# Recognizing a CHK kinase-like domain with a helical minibinder

A surface that mixes oily and charged side chains poses two problems at once. A partner must shield the hydrocarbon from water, yet any polar group it buries along the way needs a substitute for the water it loses. The site considered here, on a CHK kinase-like domain-containing protein from Strongyloidea, is such a surface, with leucines and phenylalanines close to acids, amides and a histidine.

The binder has 82 residues and initially meets the target mainly through its first and third helices. Each step makes one or more replacements in the baseline, the best design up to that point. All structures are models, and all effects on binding are computed estimates that no experiment has tested.

Target sequence: MEYKDDIKAVHVYQNVSIEAIKEVLRVKAVLEAKSLKFTEEEKKVFTEKPFSELFAHLFNKSSADGILKQFSQFADGKLMGRAEQLEKILPDLLDFVWADQLADELGMQRVLCHGDLWTTNILWKARGDDVSVVSVIDFQTAHMGCPANDLVRLFSSCLSGKDRREHWKELVEVYYGYLKEEADGMKLPYTLEQLEESYCRFMPLGAFMVVPAIGPLFQLLGKNSDDEESRKQNMEVAIEKTECLLDDMLHYHERNSKLKTEGRTV

Starting binder sequence: QSDDEFHEAFEKFVEMMQEAMEELFEKYGGSDDFEEIFDDEFKKVSEEALKDLNDDDKKRFRRYLRYFKRFFKFMFFGAALQ

Predicted starting complex, target first:
């Protein structure tokens, strides 16, 4: 079967183009729009509490301490200061009960989410110097929830820190446009403003579910490339992506914390 | 209700995997066979964790096994190769 020969892996220490990400956003929008027609019986197939039922058990204190140790060792200790800052906020950042409730808090209808939408779960194929999407796989963590979880994970894993910072808001708007098209006149489950806010609210937690894998996977797969230039490029991508994600997690966590202490006028 | 038993088994599983990964890292870190050794140990620990669960809870637990395996492999396997 020739599919195996045409499939290309893109690892978390590599980047894809903005155009390639838009293709994945269309796939996600199709699935989300289909979920708008789910019966109550179909919705019951999917948990509404993936964070407290599943992710909280994996990202417990012991695992988080191990992850922080990995950051302090990666890139010859370059990230140690960021790891120390992250350690201070980690108990507040890892609020899994809140994560399950974010859609309700923002007034968003729960929709089908992949739950693990990052570059490792996307089958790619070559398209010139770039890639195009073949399929999305591994739906075992699919759930009814806030779409921002998938968007944060997708952008954090697939884009350089620079491209993510420059384009995330535009890409969220592109996604919302795709959702409008795929919904084909159905009532939309949320506004663009709600979606953008949910992205900002999820950014620290969603990024924490991706960024710990960058260093280990580079050391396993990207460091051993026979091509010296590719190995150096993979390392530079891994460092830039990790540094930017850690900095942005700290930034958005502070942003989000101020919103909680200021409350909301009802 | 069975949710309490499922969560207890899951917590036990996580604890057992963390201990197993520390031991595998110490003994076999850097081995060419590490992925096979990890896969075998993951299988053993997961079966031990779910052995006393009813059939529905075992099915529920097994649904997530591929995600769990990737989580532990990424967190500990890469550290072993430093």
């Amino acid at each position: 079967m020739e599919y195996k020969d045409d499939i290309k892996a893109v690892h978390v220490y590599q980047n894809v183009s903005i155009e390639a990400i838009k293709e994945v956003l269309r796939v996600k929008a199709v699935l989300e729009a289909k979920s708008l027609k789910f019966t109550e019986e179909e919705k019951k197939v999917f948990t509404e509490k993936p964070f407290s039922e599943l992710f909280a058990h994996l990202f417990n204190k012991s695992s988080a301490d191990g992850i922080l140790k990995q950051f302090s060792q990666f890139a010859d200790g370059k990230l140690m200061g960021r790891a120390e800052q992250l350690e201070k906020i980690l108990p507040d950042l890892l609020d899994f009960v809140w994560a399950d409730q974010l859609a309700d808090e923002l007034g968003m209808q729960r929709v089908l989410c992949h739950g693990d939408l990052w570059t490792t779960n996307i089958l790619w194929k070559a398209r010139g110097d770039d890639v195009s999407v073949v399929s999305v796989i591994d739906f075992q963590t699919a759930h009814m929830g806030c779409p921002a979880n998938d968007l944060v994970r997708l952008f954090s894993s697939c884009l350089s820190g620079k491209d993510r910072r420059e384009h995330w808001k535009e890409l969220v708007e592109v996604y919302y446009g795709y959702l409008k098209e795929e919904a084909d006149g159905m009532k939309l489950p949320y506004t663009l403003e709600q979606l953008e806010e949910s992205y900002c609210r999820f950014m620290p937690l969603g990024a924490f579910m991706v960024v710990p894998a960058i260093g280990p996977l580079f050391q396993l797969l990207g460091k051993n490339s026979d091509d010296e230039e590719s190995r150096k490029q993979n390392m530079e991508v891994a460092i830039e992506k990790t540094e930017c994600l850690l900095d942005d997690m700290l930034h958005y966590h502070e942003r989000n914390s101020k919103l909680k202490t200021e409350g909301r006028t009802v | 209700q069975s949710d309490d038993e499922f969560h207890e088994a899951f917590e036990k599983f996580v604890e057992m995997m963390q201990e197993a990964m520390e031991e595998l890292f110490e003994k076999y870190g850097g081995s060419d066979d590490f992925e096979e050794i990890f896969d075998d140990e993951f299988k053993k620990v997961s079966e031990e964790a779910l052995k006393d669960l009813n059939d529905d809870d075992k099915k529920r637990f097994r649904r997530y096994l591929r995600y769990f395996k990737r989580f532990f492999k990424f967190m500990f396997f890469g550290a072993a190769l430093q």

## The surface around the target's Leu54 and Leu58

Step 1 makes Y67S/F74Y, and predicted binding suffers. In the starting binder, Tyr67 of helix 3 lies against the target's Phe55, Leu58, Asp116, Gln140 and Thr141, while Phe74 rests on the target's Leu217. Serine is too short to span the first group, and tyrosine brings a hydroxyl toward the leucine. Either could be costly, but the variant has no reliable modelled pose from which to judge. The starting design remains the baseline.

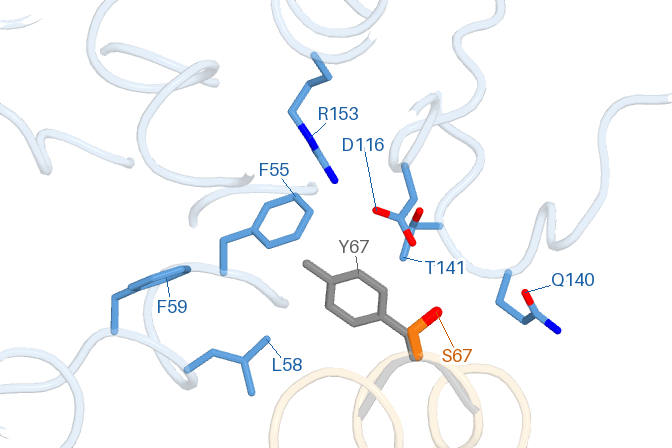
Y67S beside the target's Phe55, Leu58, Asp116, Gln140 and Thr141, with the old side chain gray, the new one orange and target residues blue. Only one of the repeated predictions is pictured each time, with dashes for its possible hydrogen bonds; the text counts only contacts that most of the models share.

Step 2 assesses Y67N/A79H, whose computed binding is weaker than the baseline's. The binder's Ala79 only grazes the target's Gln70, and the variant again cannot be placed with confidence. Both sets of replacements so far trade Tyr67 for a small polar residue. This suggests that its broad ring matters, although neither step tests it alone, and the baseline keeps both original residues.

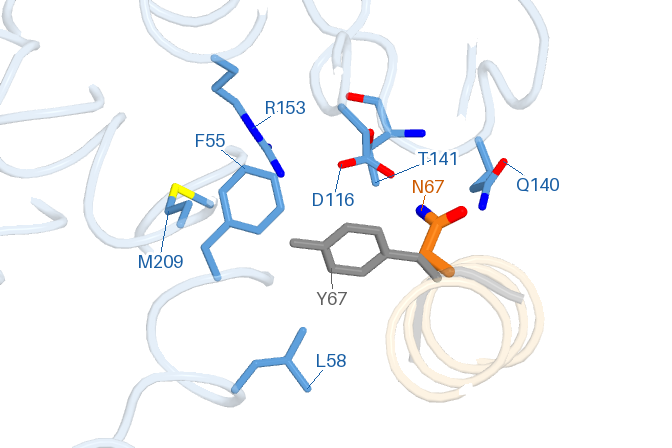
Y67N, laid onto the baseline pose, with the target's Phe55, Leu58, Asp116, Gln140 and Thr141.

In step 3, F10K looks like a step backward in the prediction. Phe10, on the binder's first helix, covers the target's Leu54, His57 and Leu58. No dependable pose emerges for the lysine variant, but a reasonable inference is that a charged amine is poorly accommodated against this largely nonpolar patch. Phe10 stays for the next step.

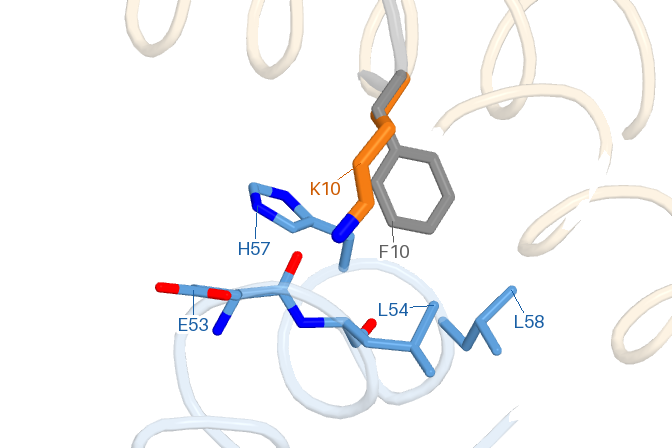
F10K, laid onto the baseline pose, with the target's Glu53, Leu54, His57 and Leu58.

With F10Y/R60Y/L81F in step 4, modelled binding declines. Besides adding a hydroxyl to the binder's Phe10, this changes Arg60, which just reaches the target's Glu53, and Leu81, which leans on the target's Leu220. The hydroxyl might be awkward among leucines, and tyrosine gives up a positive charge near an acid. With the pose uncertain, no single replacement can be blamed, and none is kept.

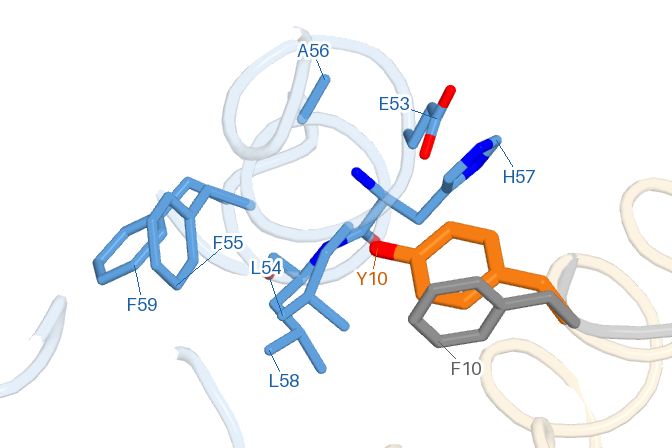
F10Y, laid onto the baseline pose, with target residues including Leu54, His57 and Leu58.

The variant in step 5 is F71M/F74M, and it is predicted to bind less well than the baseline. The binder's Phe71 sits against the target's Leu58 and Phe59, and Phe74 against its Leu217. Methionine preserves nonpolar character but substitutes a flexible chain for a flat, rigid ring. Hydrophobicity alone may therefore be insufficient at one or both positions, though there is no trustworthy pose to confirm it. The pair is set aside.

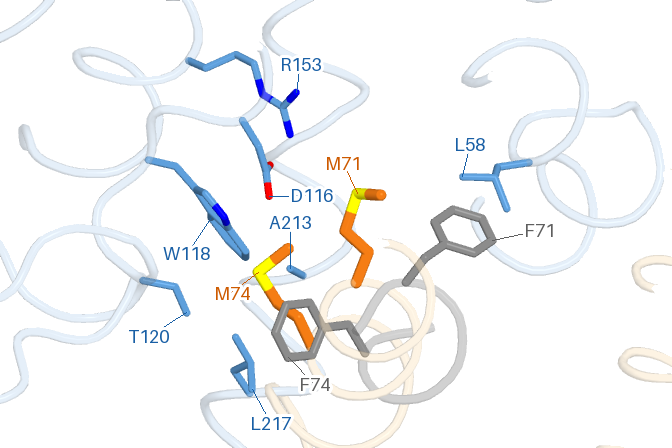
F71M/F74M, laid onto the baseline pose, with target residues including Leu58, Trp118, Ala213 and Leu217.

F68D/A79I, in step 6, comes out as a setback for predicted binding. The binder's Phe68 lies on the target's Leu54 and Leu58, which offer nothing to compensate a carboxylate stripped of water. That seems a likelier cause than enlarging the peripheral Ala79, but the replacements are not separated and the variant's placement is unresolved. The baseline is unchanged.

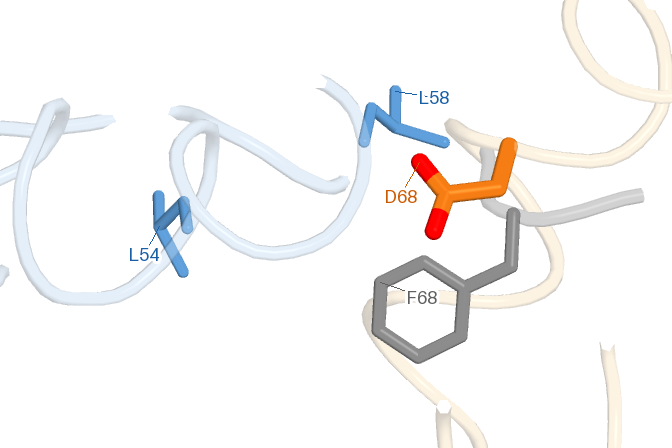
F68D with the target's Leu54 and Leu58.

## The target's Glu53 and its helix from Ala213 to Leu220

Step 7 makes F6W/F74I, and predicted binding improves greatly. The binder's Phe6 has no consistent contact, whereas Trp6, whose ring carries an NH donor, forms a hydrogen bond to the backbone of the target's Glu53. Ile74 keeps the contact that Phe74 makes with the target's Leu217 and adds Ala213 and Pro216, suggesting that a compact, branched shape fits this helix well.

Other binder residues adjust too. Arg60 and Arg63 settle against the target's Glu53 and Gln140, respectively, and Tyr64 gains a hydrogen bond to Glu53, while Leu81 leaves the target's Leu220. The credit belongs to the pair of replacements, and both enter the baseline.

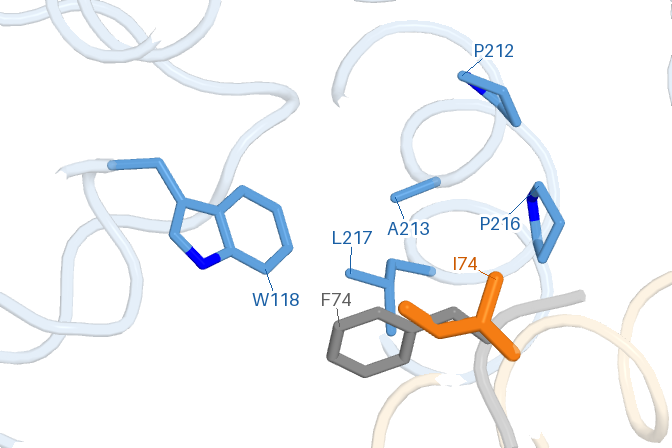
F74I with the target's Trp118, Pro212, Ala213, Pro216 and Leu217.

Step 8 examines F25V/E35L, which has stronger computed binding than the baseline. Position 25 of the binder makes no lasting target contact in either form. On helix 2, however, Leu35 reaches the target's Leu220 where Glu35 had no steady partner, a natural pairing of two aliphatic side chains. Hydrogen bonds also appear from the binder's Gln18 to the target's Ser63, and from the backbone of the binder's Met75 to the target's Gln70. Leu35 offers the more visible explanation, but it is not tested alone, and both replacements are carried forward.

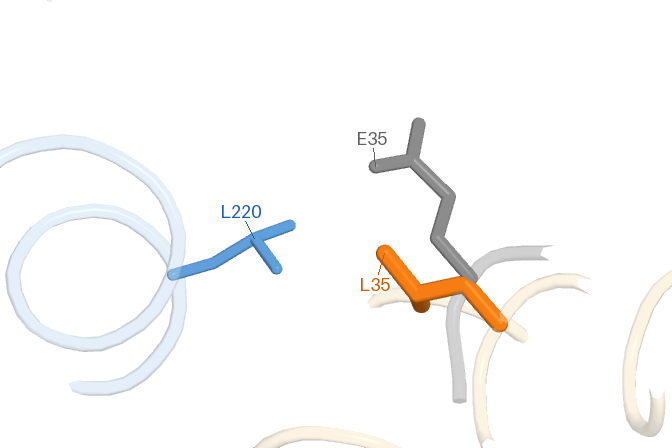
E35L with the target's Leu220.

## A binder loop away from the contact surface

In step 9, L53M looks like an improvement in the model. Neither leucine nor methionine at this loop position of the binder touches the target consistently, so the contacts do not explain the gain. Met53 joins the baseline.

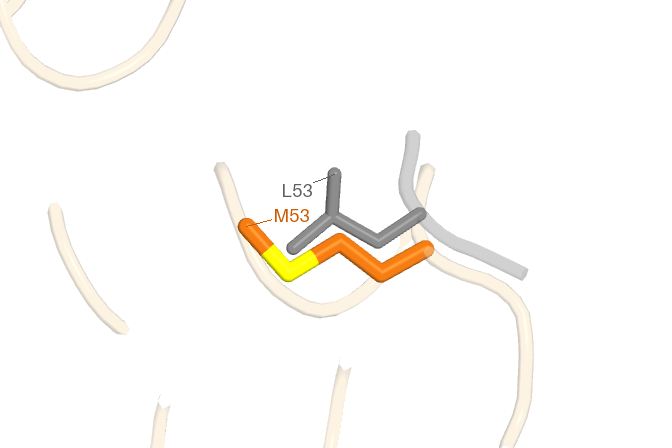
L53M, with no target residue near enough to be drawn.

## The polar rim at the target's Glu53, His57 and Gln140

With Y64I in step 10, predicted binding suffers severely. The binder's Tyr64 does two jobs, making a hydrogen bond to the target's Glu53 while packing against its Leu54, Gln140 and Thr141. Ile64 retains only Gln140. The binder also loses the packing of Arg60 on Glu53, and the hydrogen bonds from Arg63 to the Gln140 backbone and from Gln18 to the target's Ser63. Its His7 gains a contact with Glu53, evidently too little to compensate.

This lone replacement suggests that the position needs tyrosine's reach, ring and hydroxyl, though it does not distinguish among them. Tyr64 is retained.

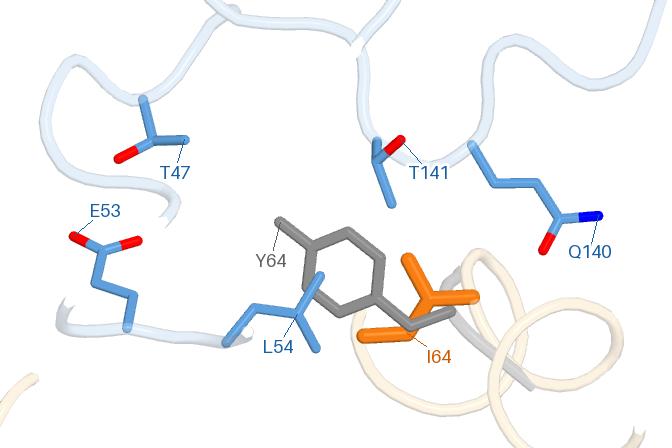
Y64I with the target's Thr47, Glu53, Leu54, Gln140 and Thr141.

Step 11 concerns R60K, whose modelled binding is on par with the baseline's. Lysine, like arginine, lies along the target's Glu53 and forms a salt bridge with it. A long, positively charged side chain appears to be enough here, and the baseline keeps Arg60.

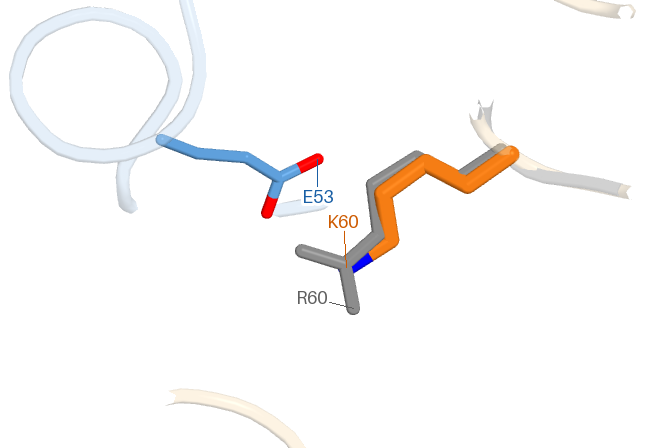
R60K with the target's Glu53.

E11D/K27E/I37K, in step 12, makes little difference to predicted binding. The binder's Glu11 only brushes the target's His57, while the shorter Asp11 forms a hydrogen bond with it. Another forms between the binder's Arg70 and the target's Asn121. Positions 27 and 37 have no steady target contact before or after. Hydrogen bonds at a rim may gain little because they replace bonds to water, though offsetting effects are also possible. These replacements are not adopted.

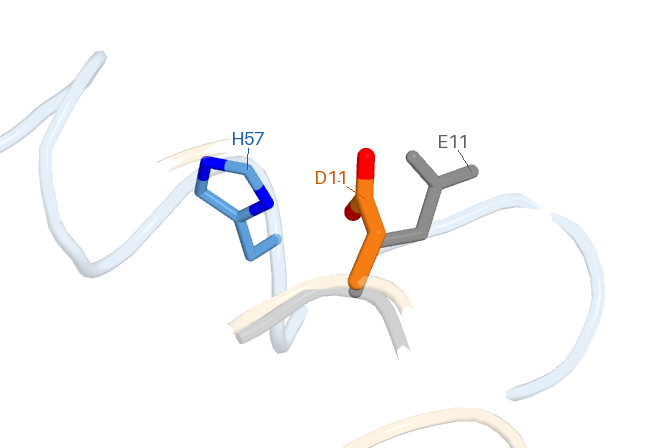
E11D with the target's His57.

## The ends of the binder and the edges of the site

For L81F in step 13, computed binding is essentially unaffected. Leu81, near the binder's C terminus, now rests on the target's Gln219, and phenylalanine holds no steady contact in its place. That peripheral contact seems to contribute little, and Leu81 stays.

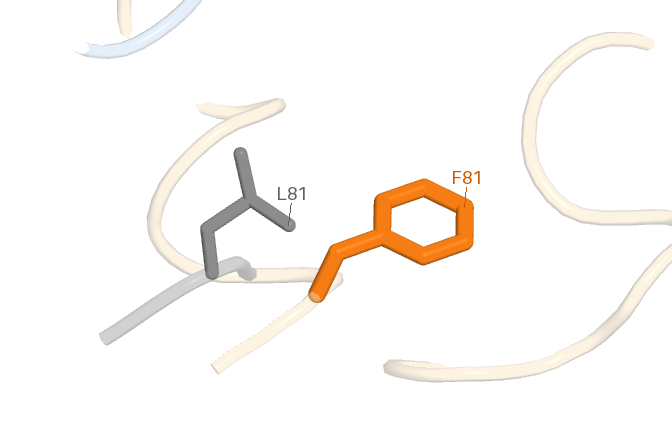
L81F, with the old binder laid onto the new pose and no target residue close enough to be drawn.

Step 14 assesses D3E/F10M/R63K, and its predicted binding is stronger than the baseline's. The contacts do not account for this. The binder's Glu3 approaches the like-charged Glu53 of the target, where Asp3 had no steady contact. Met10 keeps the target's His57 but gives up Leu54 and Leu58. Lys63 scarcely reaches the target's Gln140, whereas Arg63 forms hydrogen bonds to the backbone there and at Ala142. The binder's Gln18 also loses its hydrogen bonds to the target's Asn60 and Ser63.

All three replacements are carried forward, with none individually credited. Position 10 can evidently do without a ring in this setting, so the earlier result with lysine may owe more to its charge.

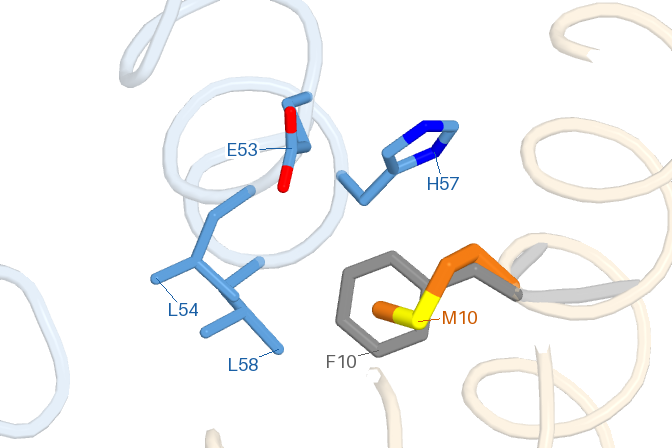
F10M with the target's Glu53, Leu54, His57 and Leu58.

In step 15, F77L looks like an even trade in the prediction. The binder's Phe77 covers the target's Pro216, Gln219 and Leu220, and leucine keeps the proline and leucine contacts while releasing the glutamine. The binder's Leu81 regains Leu220, and the Met75 backbone forms a hydrogen bond to the target's Gln70. Either nonpolar side chain seems adequate, and Phe77 remains.

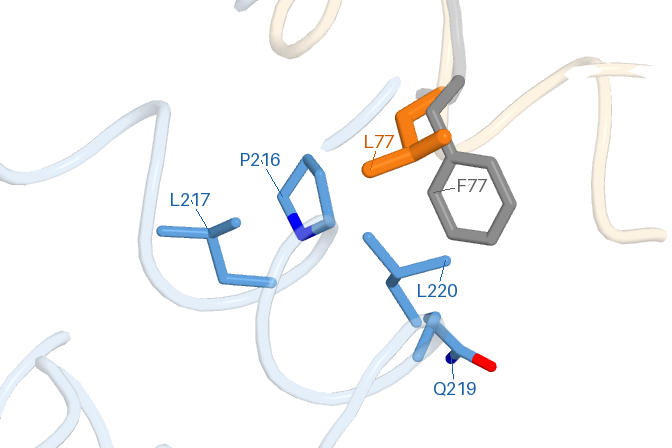
F77L with the target's Pro216, Leu217, Gln219 and Leu220.

## The interface as a whole

The best design is the one from step 14, carrying D3E/F6W/M10 in place of the original Asp3, Phe6 and Phe10, together with F25V/E35L/L53M/R63K/F74I. Its interface is modelled with confidence, and its predicted binding is far stronger than that of the starting design.

Final binder sequence: QSEDEWHEAMEKFVEMMQEAMEELVEKYGGSDDFLEIFDDEFKKVSEEALKDMNDDDKKRFRKYLRYFKRFFKIMFFGAALQ

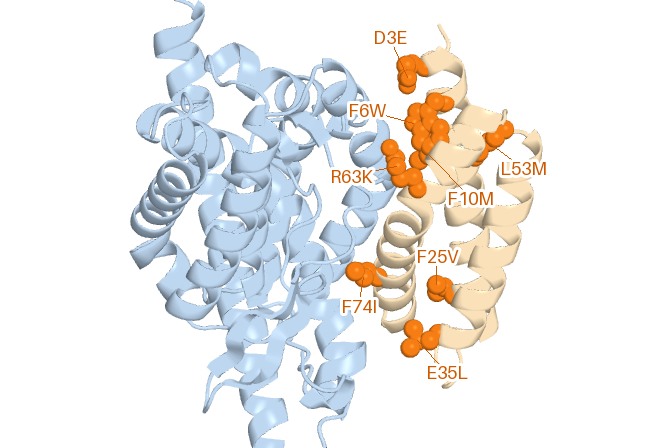
The final complex, with the target pale blue, the binder pale orange and the side chains that differ from the start shown as orange spheres.

The predictions favor an aromatic center, with binder residues Tyr67, Phe68, Phe71 and Phe72 over the target's patch of Leu54, Phe55, Leu58 and Phe59. Support for the first three comes from combined replacements, and Phe72 is never varied. The clearest single preference is for Tyr64, which links the target's Glu53 to its Leu54, Gln140 and Thr141. Near Glu53, the models also favor a backbone hydrogen bond from Trp6 and accept either arginine or lysine at binder position 60. The binder's Arg66 and Arg70 pair with the target's Asp138 and Asp116, although their importance is untested.

Along the target's helix from Ala213 to Leu220, the favored design offers nonpolar side chains: a branched isoleucine at 74, leucine at 35 and phenylalanine at 77, where leucine serves about as well. The predictions argue against a charge at binder position 10, probably against one at 68, against small polar residues at 67, and most strongly against trading Tyr64 for a short aliphatic side chain.